# Recognition of a Bacterial DUF7768 Protein by a Nanobody

The target was a bacterial DUF7768 domain-containing protein.

Target sequence: MKLTVIESPYAGDIKKNIEYAKKCVLDCLRRGEAPYASHLFFTQDGLLDDTVPEQRKQGMEAGFAWGEKGAQRAVYIDRGLSSGMMAGIAEAVERGQKVVFRSIEGRDVAEYECLYRTANWTTCEVEHEEALFV

Starting nanobody, numbered sequentially along the chain: QVQLQESGGGSVQAGGSLTLSCAASGYTDGILIMGWFRQAPGKENEGVAAIYLRRGRTTYADSVKGRFTISRDNAKDTVYLRMNSLKPEDTAIYYCASLVIDESLGRFSKYWGQGTQVTVSS

Structure prediction before any mutation:
Amino acid sequence: MKLTVIESPYAGDIKKNIEYAKKCVLDCLRRGEAPYASHLFFTQDGLLDDTVPEQRKQGMEAGFAWGEKGAQRAVYIDRGLSSGMMAGIAEAVERGQKVVFRSIEGRDVAEYECLYRTANWTTCEVEHEEALFV
Amino acid sequence: QVQLQESGGGSVQAGGSLTLSCAASGYTDGILIMGWFRQAPGKENEGVAAIYLRRGRTTYADSVKGRFTISRDNAKDTVYLRMNSLKPEDTAIYYCASLVIDESLGRFSKYWGQGTQVTVSS
């Protein structure tokens, strides 16, 4: 069973982001994975407060600890990439942890996969020519 | 925007050495990774080496491990590729590339240099 840390947005429209995160968890379960969503888990009443920087960092560090045990990081892109998600991706890349990109709404993830492949210095046809990716 | 300028290419005999440099300018604060790709005639681009600027991790293609070393100059937003024990198969156009991450805007961007020719003669 593959261990999977979920990256999805939380801050902003919290109610919609929580509902989205639950769908991401269900997607992982359908894939036969063991999902972990720190922003969903630790933001329960009485645990961590994501608006407190030290507590937000604790939640993020828990996710990186799973990566050290071989967990992959699954980035769900349907609601965009928040600053927190971008920080998590950058740190995972810096640590050499596996990152995959996903959509539950059927969106094309190829441009994100090409960026990740470039970060691991793997050739991607879309990025063969001089181009900027946003 | 990030601009990348390569230098240091040229011709050398097999077994020789060259050092390539890549100077970054513009929005350099967001650069996460800098590194090198190469393209030989009739072949696809191949990643050669990369350095991850926040923690200093380096990666290399298997074909260059032990012969090539990537390093950075902390003061100048410049990376170097020291290429030793060069072989004719290392002949290619070498491109500097950077991956830029803007955490505030939620964006990834990749930038390329113009390329510099490296030719290794038998």

All structures and binding effects described here came from computation rather than experiment.

## The CDR3 edge

The first trial made the nanobody edit Y111V, which underperformed the starting design in silico. Y111 had rested against target L132, a contact that the shorter valine might not reach, although the variant could not be placed reliably. The starting design remained the parent sequence, the best so far and the basis for the next edit.

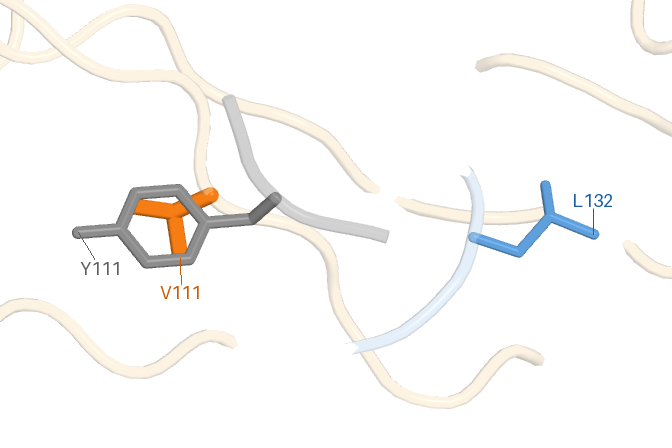
Y111V near target L132, with the old side chain gray, the new one orange and the target blue. Throughout, dashed lines are the polar contacts of just the one model drawn; a bond that most other predictions lack is treated as absent in the text.

F108R was predicted to be severely damaging. The phenylalanine had lain against target M86, I89 and L115, and no dependable binding mode emerged with arginine. A charged group was probably a poor match for this hydrophobic patch.

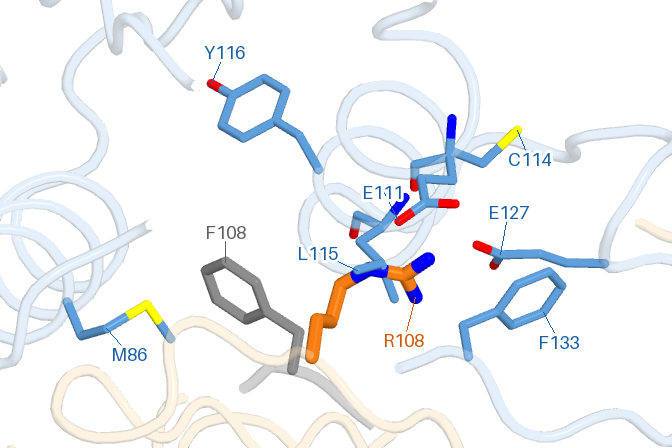
F108R laid onto the parent's pose, with target residues including M86 and L115.

The opposite charge, F108E, was also inferior to the parent sequence by the score. Its placement was likewise uncertain. Since both charges fared poorly, the loss of nonpolar packing seemed the likely common cause.

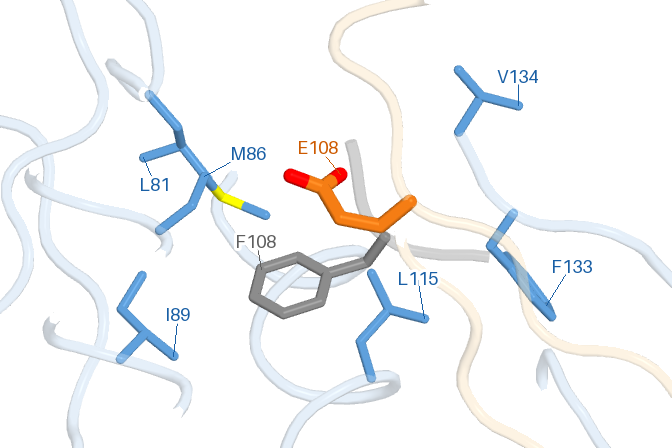
F108E overlaid on the parent's pose, with target residues including M86, I89 and L115.

S109Y underperformed in silico by a wide margin. The serine had made no consistent contact with the target, and the variant had no trustworthy geometry, so the contacts left this result unexplained.

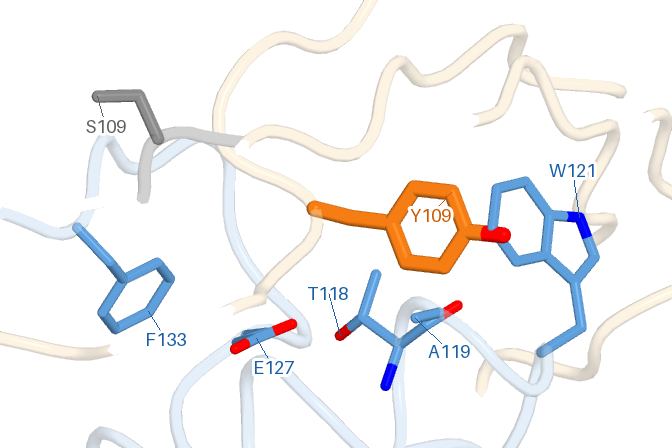
S109Y superimposed on the parent's pose, with target residues including T118, A119 and W121.

## The CDR1 and CDR2 face

In CDR2, A50L was predicted to be damaging. The alanine's methyl group had touched target W121, a residue also held by backbone hydrogen bonds from nanobody W36 and A49. Leucine may have crowded the tryptophan, but the model was too uncertain to show this.

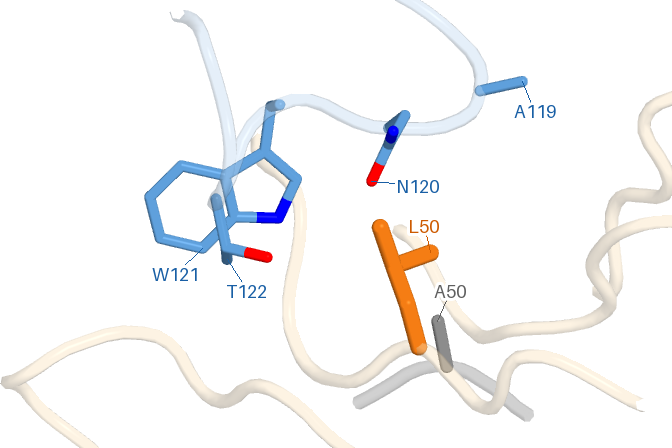
A50L beside target A119, N120, W121 and T122.

By the score, Y52D was far inferior to the parent sequence. Y52 had packed against target V93 and E94 and hydrogen-bonded to the backbone of target A119. The variant found no convincing orientation. Aspartate presumably sacrificed the ring's packing while bringing a negative charge toward target E94.

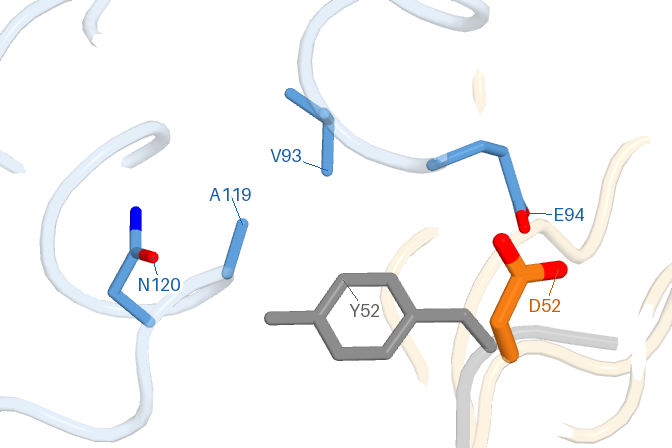
Y52D laid onto the parent's pose, with target V93, E94, A119 and N120.

R57D underperformed in silico. The arginine had hydrogen-bonded to the target backbone at V93 and E94, whereas the aspartate's contacts could not be established. Its side chain cannot donate such bonds, and it may also have been repelled by target E94.

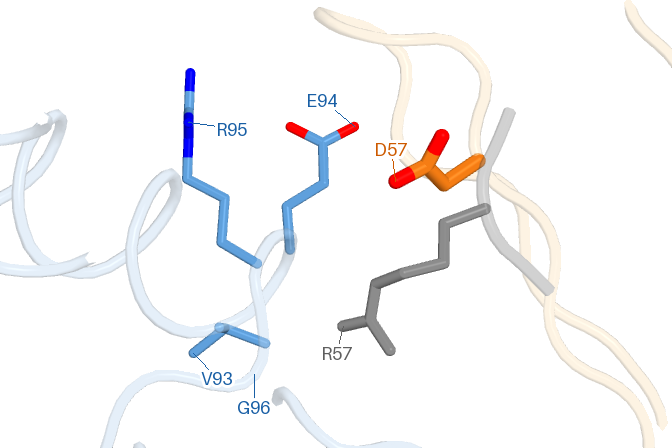
R57D with target V93, E94, R95 and G96.

The CDR1 edit G35S was predicted to be damaging. Glycine had only grazed target W121, and the serine variant yielded no reliable complex. Even a small polar side chain may have been hard to accommodate beside the indole ring.

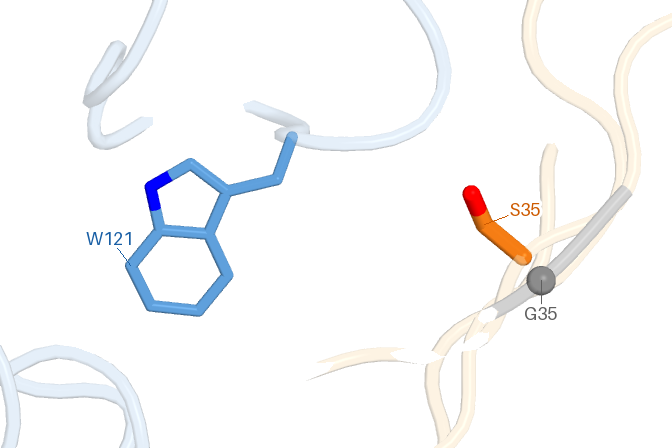
G35S next to target W121.

L32I was inferior by the score. Leucine had leaned on A90 and E94 of a target helix, while the variant's position remained unresolved. Isoleucine is similarly hydrophobic but branches closer to the backbone, which suggested that shape mattered here.

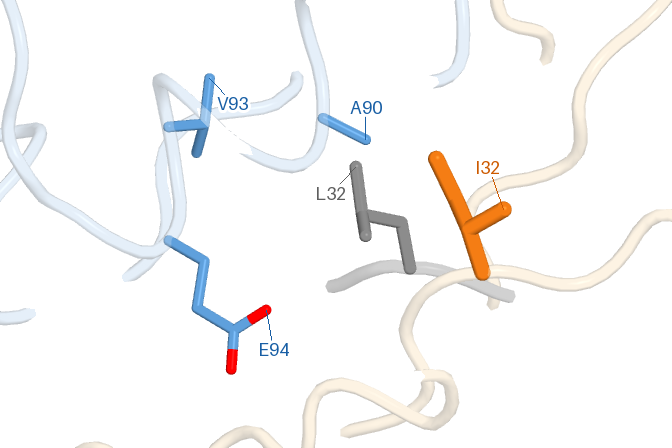
L32I with target A90, V93 and E94.

Y52E also underperformed in silico. As with aspartate, no credible arrangement replaced the tyrosine's contacts with target V93, E94 and A119. A longer acid apparently could not substitute for the aromatic ring, and the parent sequence was still the starting design.

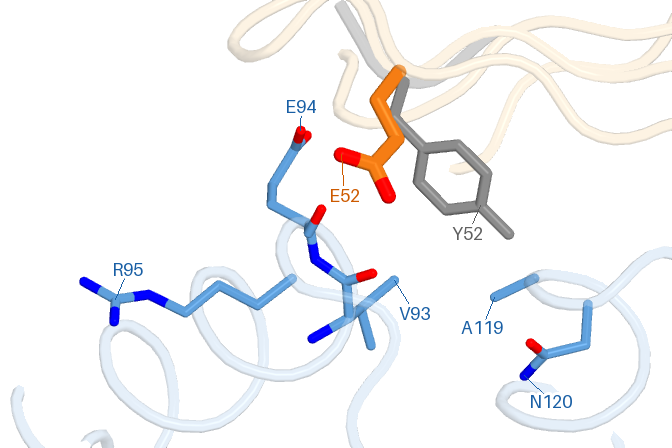
Y52E overlaid on the parent's pose, with target residues including V93, E94 and A119.

I33A greatly outperformed the parent sequence in silico and was carried forward. Isoleucine had pressed against target A119 and W121, whereas alanine only brushed the tryptophan. Elsewhere, nanobody R57 gained packing with target G96, nanobody N45 lost its backbone hydrogen bond to target T123, and nanobody F108 lost contact with target L115. These contacts did not readily explain so large a gain. One possibility was that the smaller side chain relieved crowding around target W121.

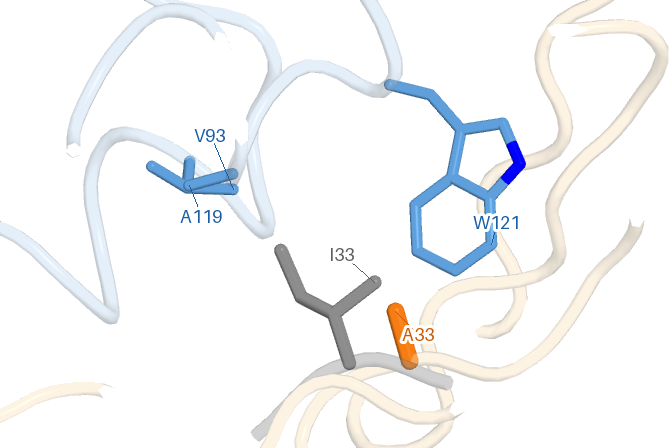
I33A with target V93, A119 and W121.

On that background, L32W was predicted to be advantageous and joined the parent sequence. Tryptophan kept leucine's contacts with target A90 and E94, extended to target V93 and A119, and hydrogen-bonded to the same E94. Nanobody R54 exchanged a backbone hydrogen bond to that glutamate for a salt bridge, while nanobody R57 came to lie against it and nanobody L99 met target T118. Unlike isoleucine, the indole offered both a broad face and a hydrogen-bond donor, which plausibly suited this partly nonpolar, partly acidic surface.

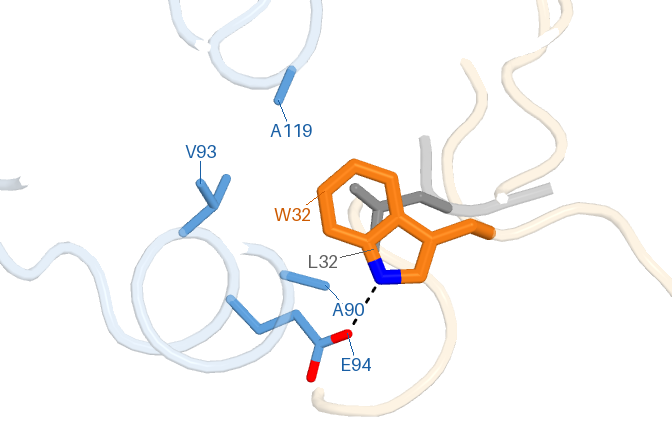
L32W with target A90, V93, E94 and A119.

## The loops around target M86, E94 and W121

The combination A97V + I101V + G106Y was predicted to be tolerated, with no clear gain, and was not kept. V97 packed against target W121 as alanine had, but V101 lost isoleucine's contact with target M86. Where G106 had skimmed target M86 and L115, Y106 lay against target S82, S83 and M86. Nanobody E103 also parted from target A87. Gains and losses may have cancelled, but no edit was tested alone.

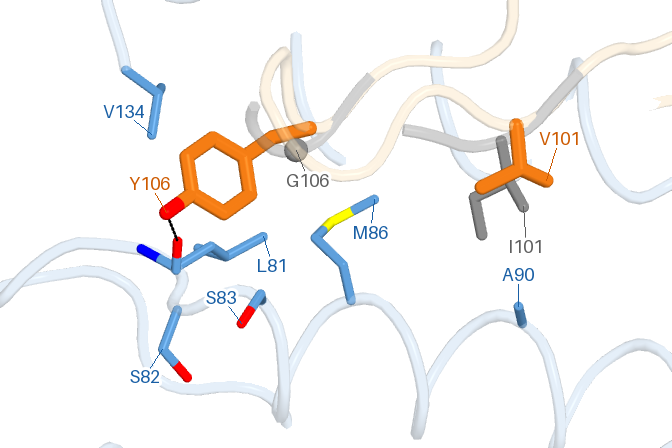
G106Y + I101V with target residues including S82, S83 and M86.

R57V was about level with the parent sequence by the score, so arginine stayed. R57 had hydrogen-bonded to the backbone of target V93 and packed against target E94 and G96, while valine scarcely reached the glutamate. Nanobody Y52 gained packing with target E94, as nanobody R55 and E103 lost theirs with target R95 and A87, respectively. Arginine thus appeared dispensable. The earlier R57D penalty may have reflected the added negative charge, although that trial had a different parent sequence.

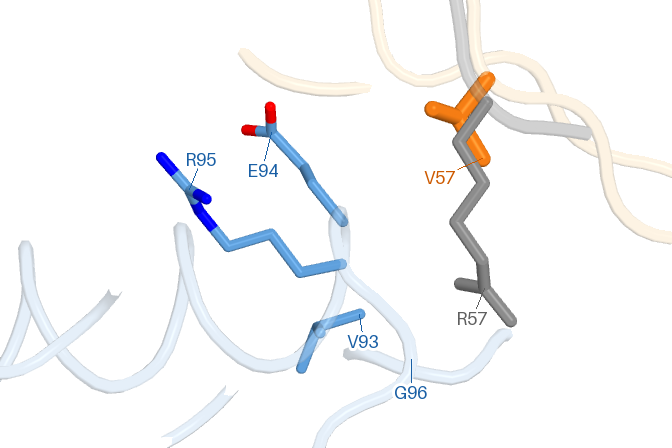
R57V with target V93, E94, R95 and G96.

A33H underperformed heavily in silico and was discarded. Alanine's light touch on target W121 gave way to a complex that could not be modelled with confidence. Both isoleucine and histidine had now fared much worse than alanine, consistent with limited room at this position.

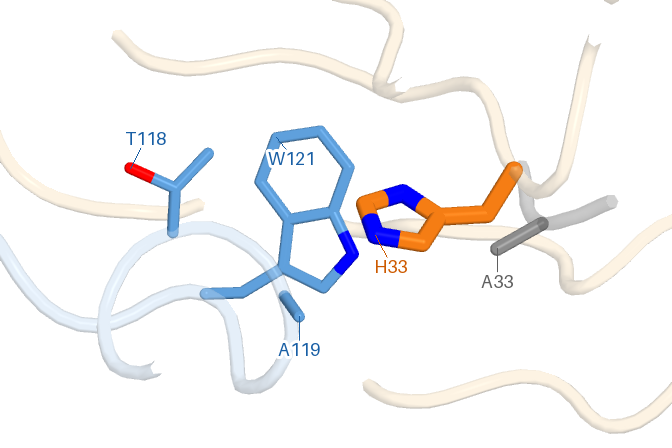
A33H beside target T118, A119 and W121.

G30S + L105R + R107G was superior to the parent sequence by the score, and all three edits were retained. Nanobody positions 30 and 105 had no persistent target contact before or after. R107 had rested on target V134, whereas G107 made only glancing contact with target M86 and L115, and nanobody E103 lost its packing with target A87. The contacts did not account for the improvement, and no single edit could be credited.

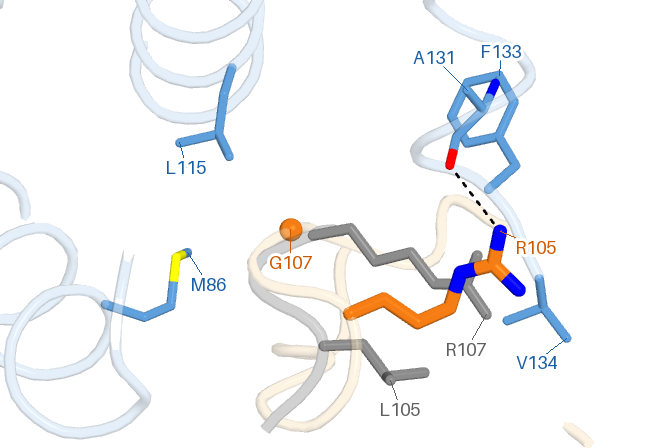
R107G + L105R with target residues including M86, L115 and V134.

## The whole interface

The best design carried G30S + L32W + I33A + L105R + R107G. It far outperformed the starting nanobody in silico, and its interface was predicted with moderate confidence.

Final sequence: QVQLQESGGGSVQAGGSLTLSCAASGYTDSIWAMGWFRQAPGKENEGVAAIYLRRGRTTYADSVKGRFTISRDNAKDTVYLRMNSLKPEDTAIYYCASLVIDESRGGFSKYWGQGTQVTVSS

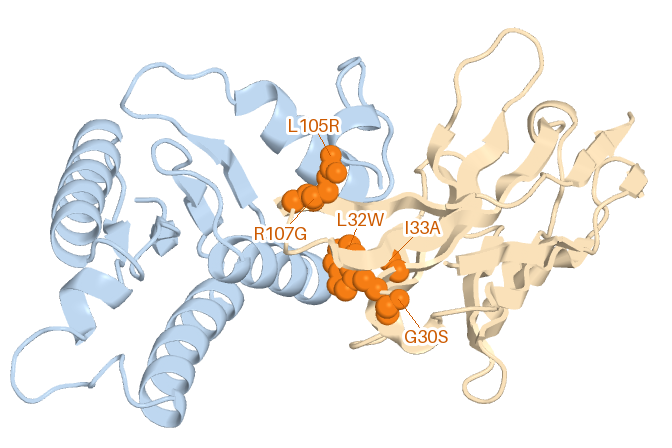
The final complex, with the target pale blue, the nanobody pale orange and side chains that differ from the start as orange spheres.

The predictions favored a binder that enclosed target W121 while leaving it room. Nanobody F37, A50, A97 and L99 supplied the packing, and W36 and A49 the backbone hydrogen bonds. Small residues were preferred at nanobody positions 33, 35 and 50, where every larger alternative tried did worse.

Along the target helix from A90 to R95, the models favored aromatic side chains able to donate hydrogen bonds, namely nanobody W32 and Y52. Beside them, nanobody R54 formed a salt bridge with target E94, and nanobody R55 with target E91 and E94, though neither arginine was edited. Nanobody position 57 accepted arginine or valine. Against target M86 and L115, the hydrophobic ring of nanobody F108 was preferred to either charge.

In the binder, the predictions argued against acids at positions 52 and 57, charge at 108 and added bulk at 33, 35 and 50, as well as isoleucine at 32, tyrosine at 109 and valine at 111.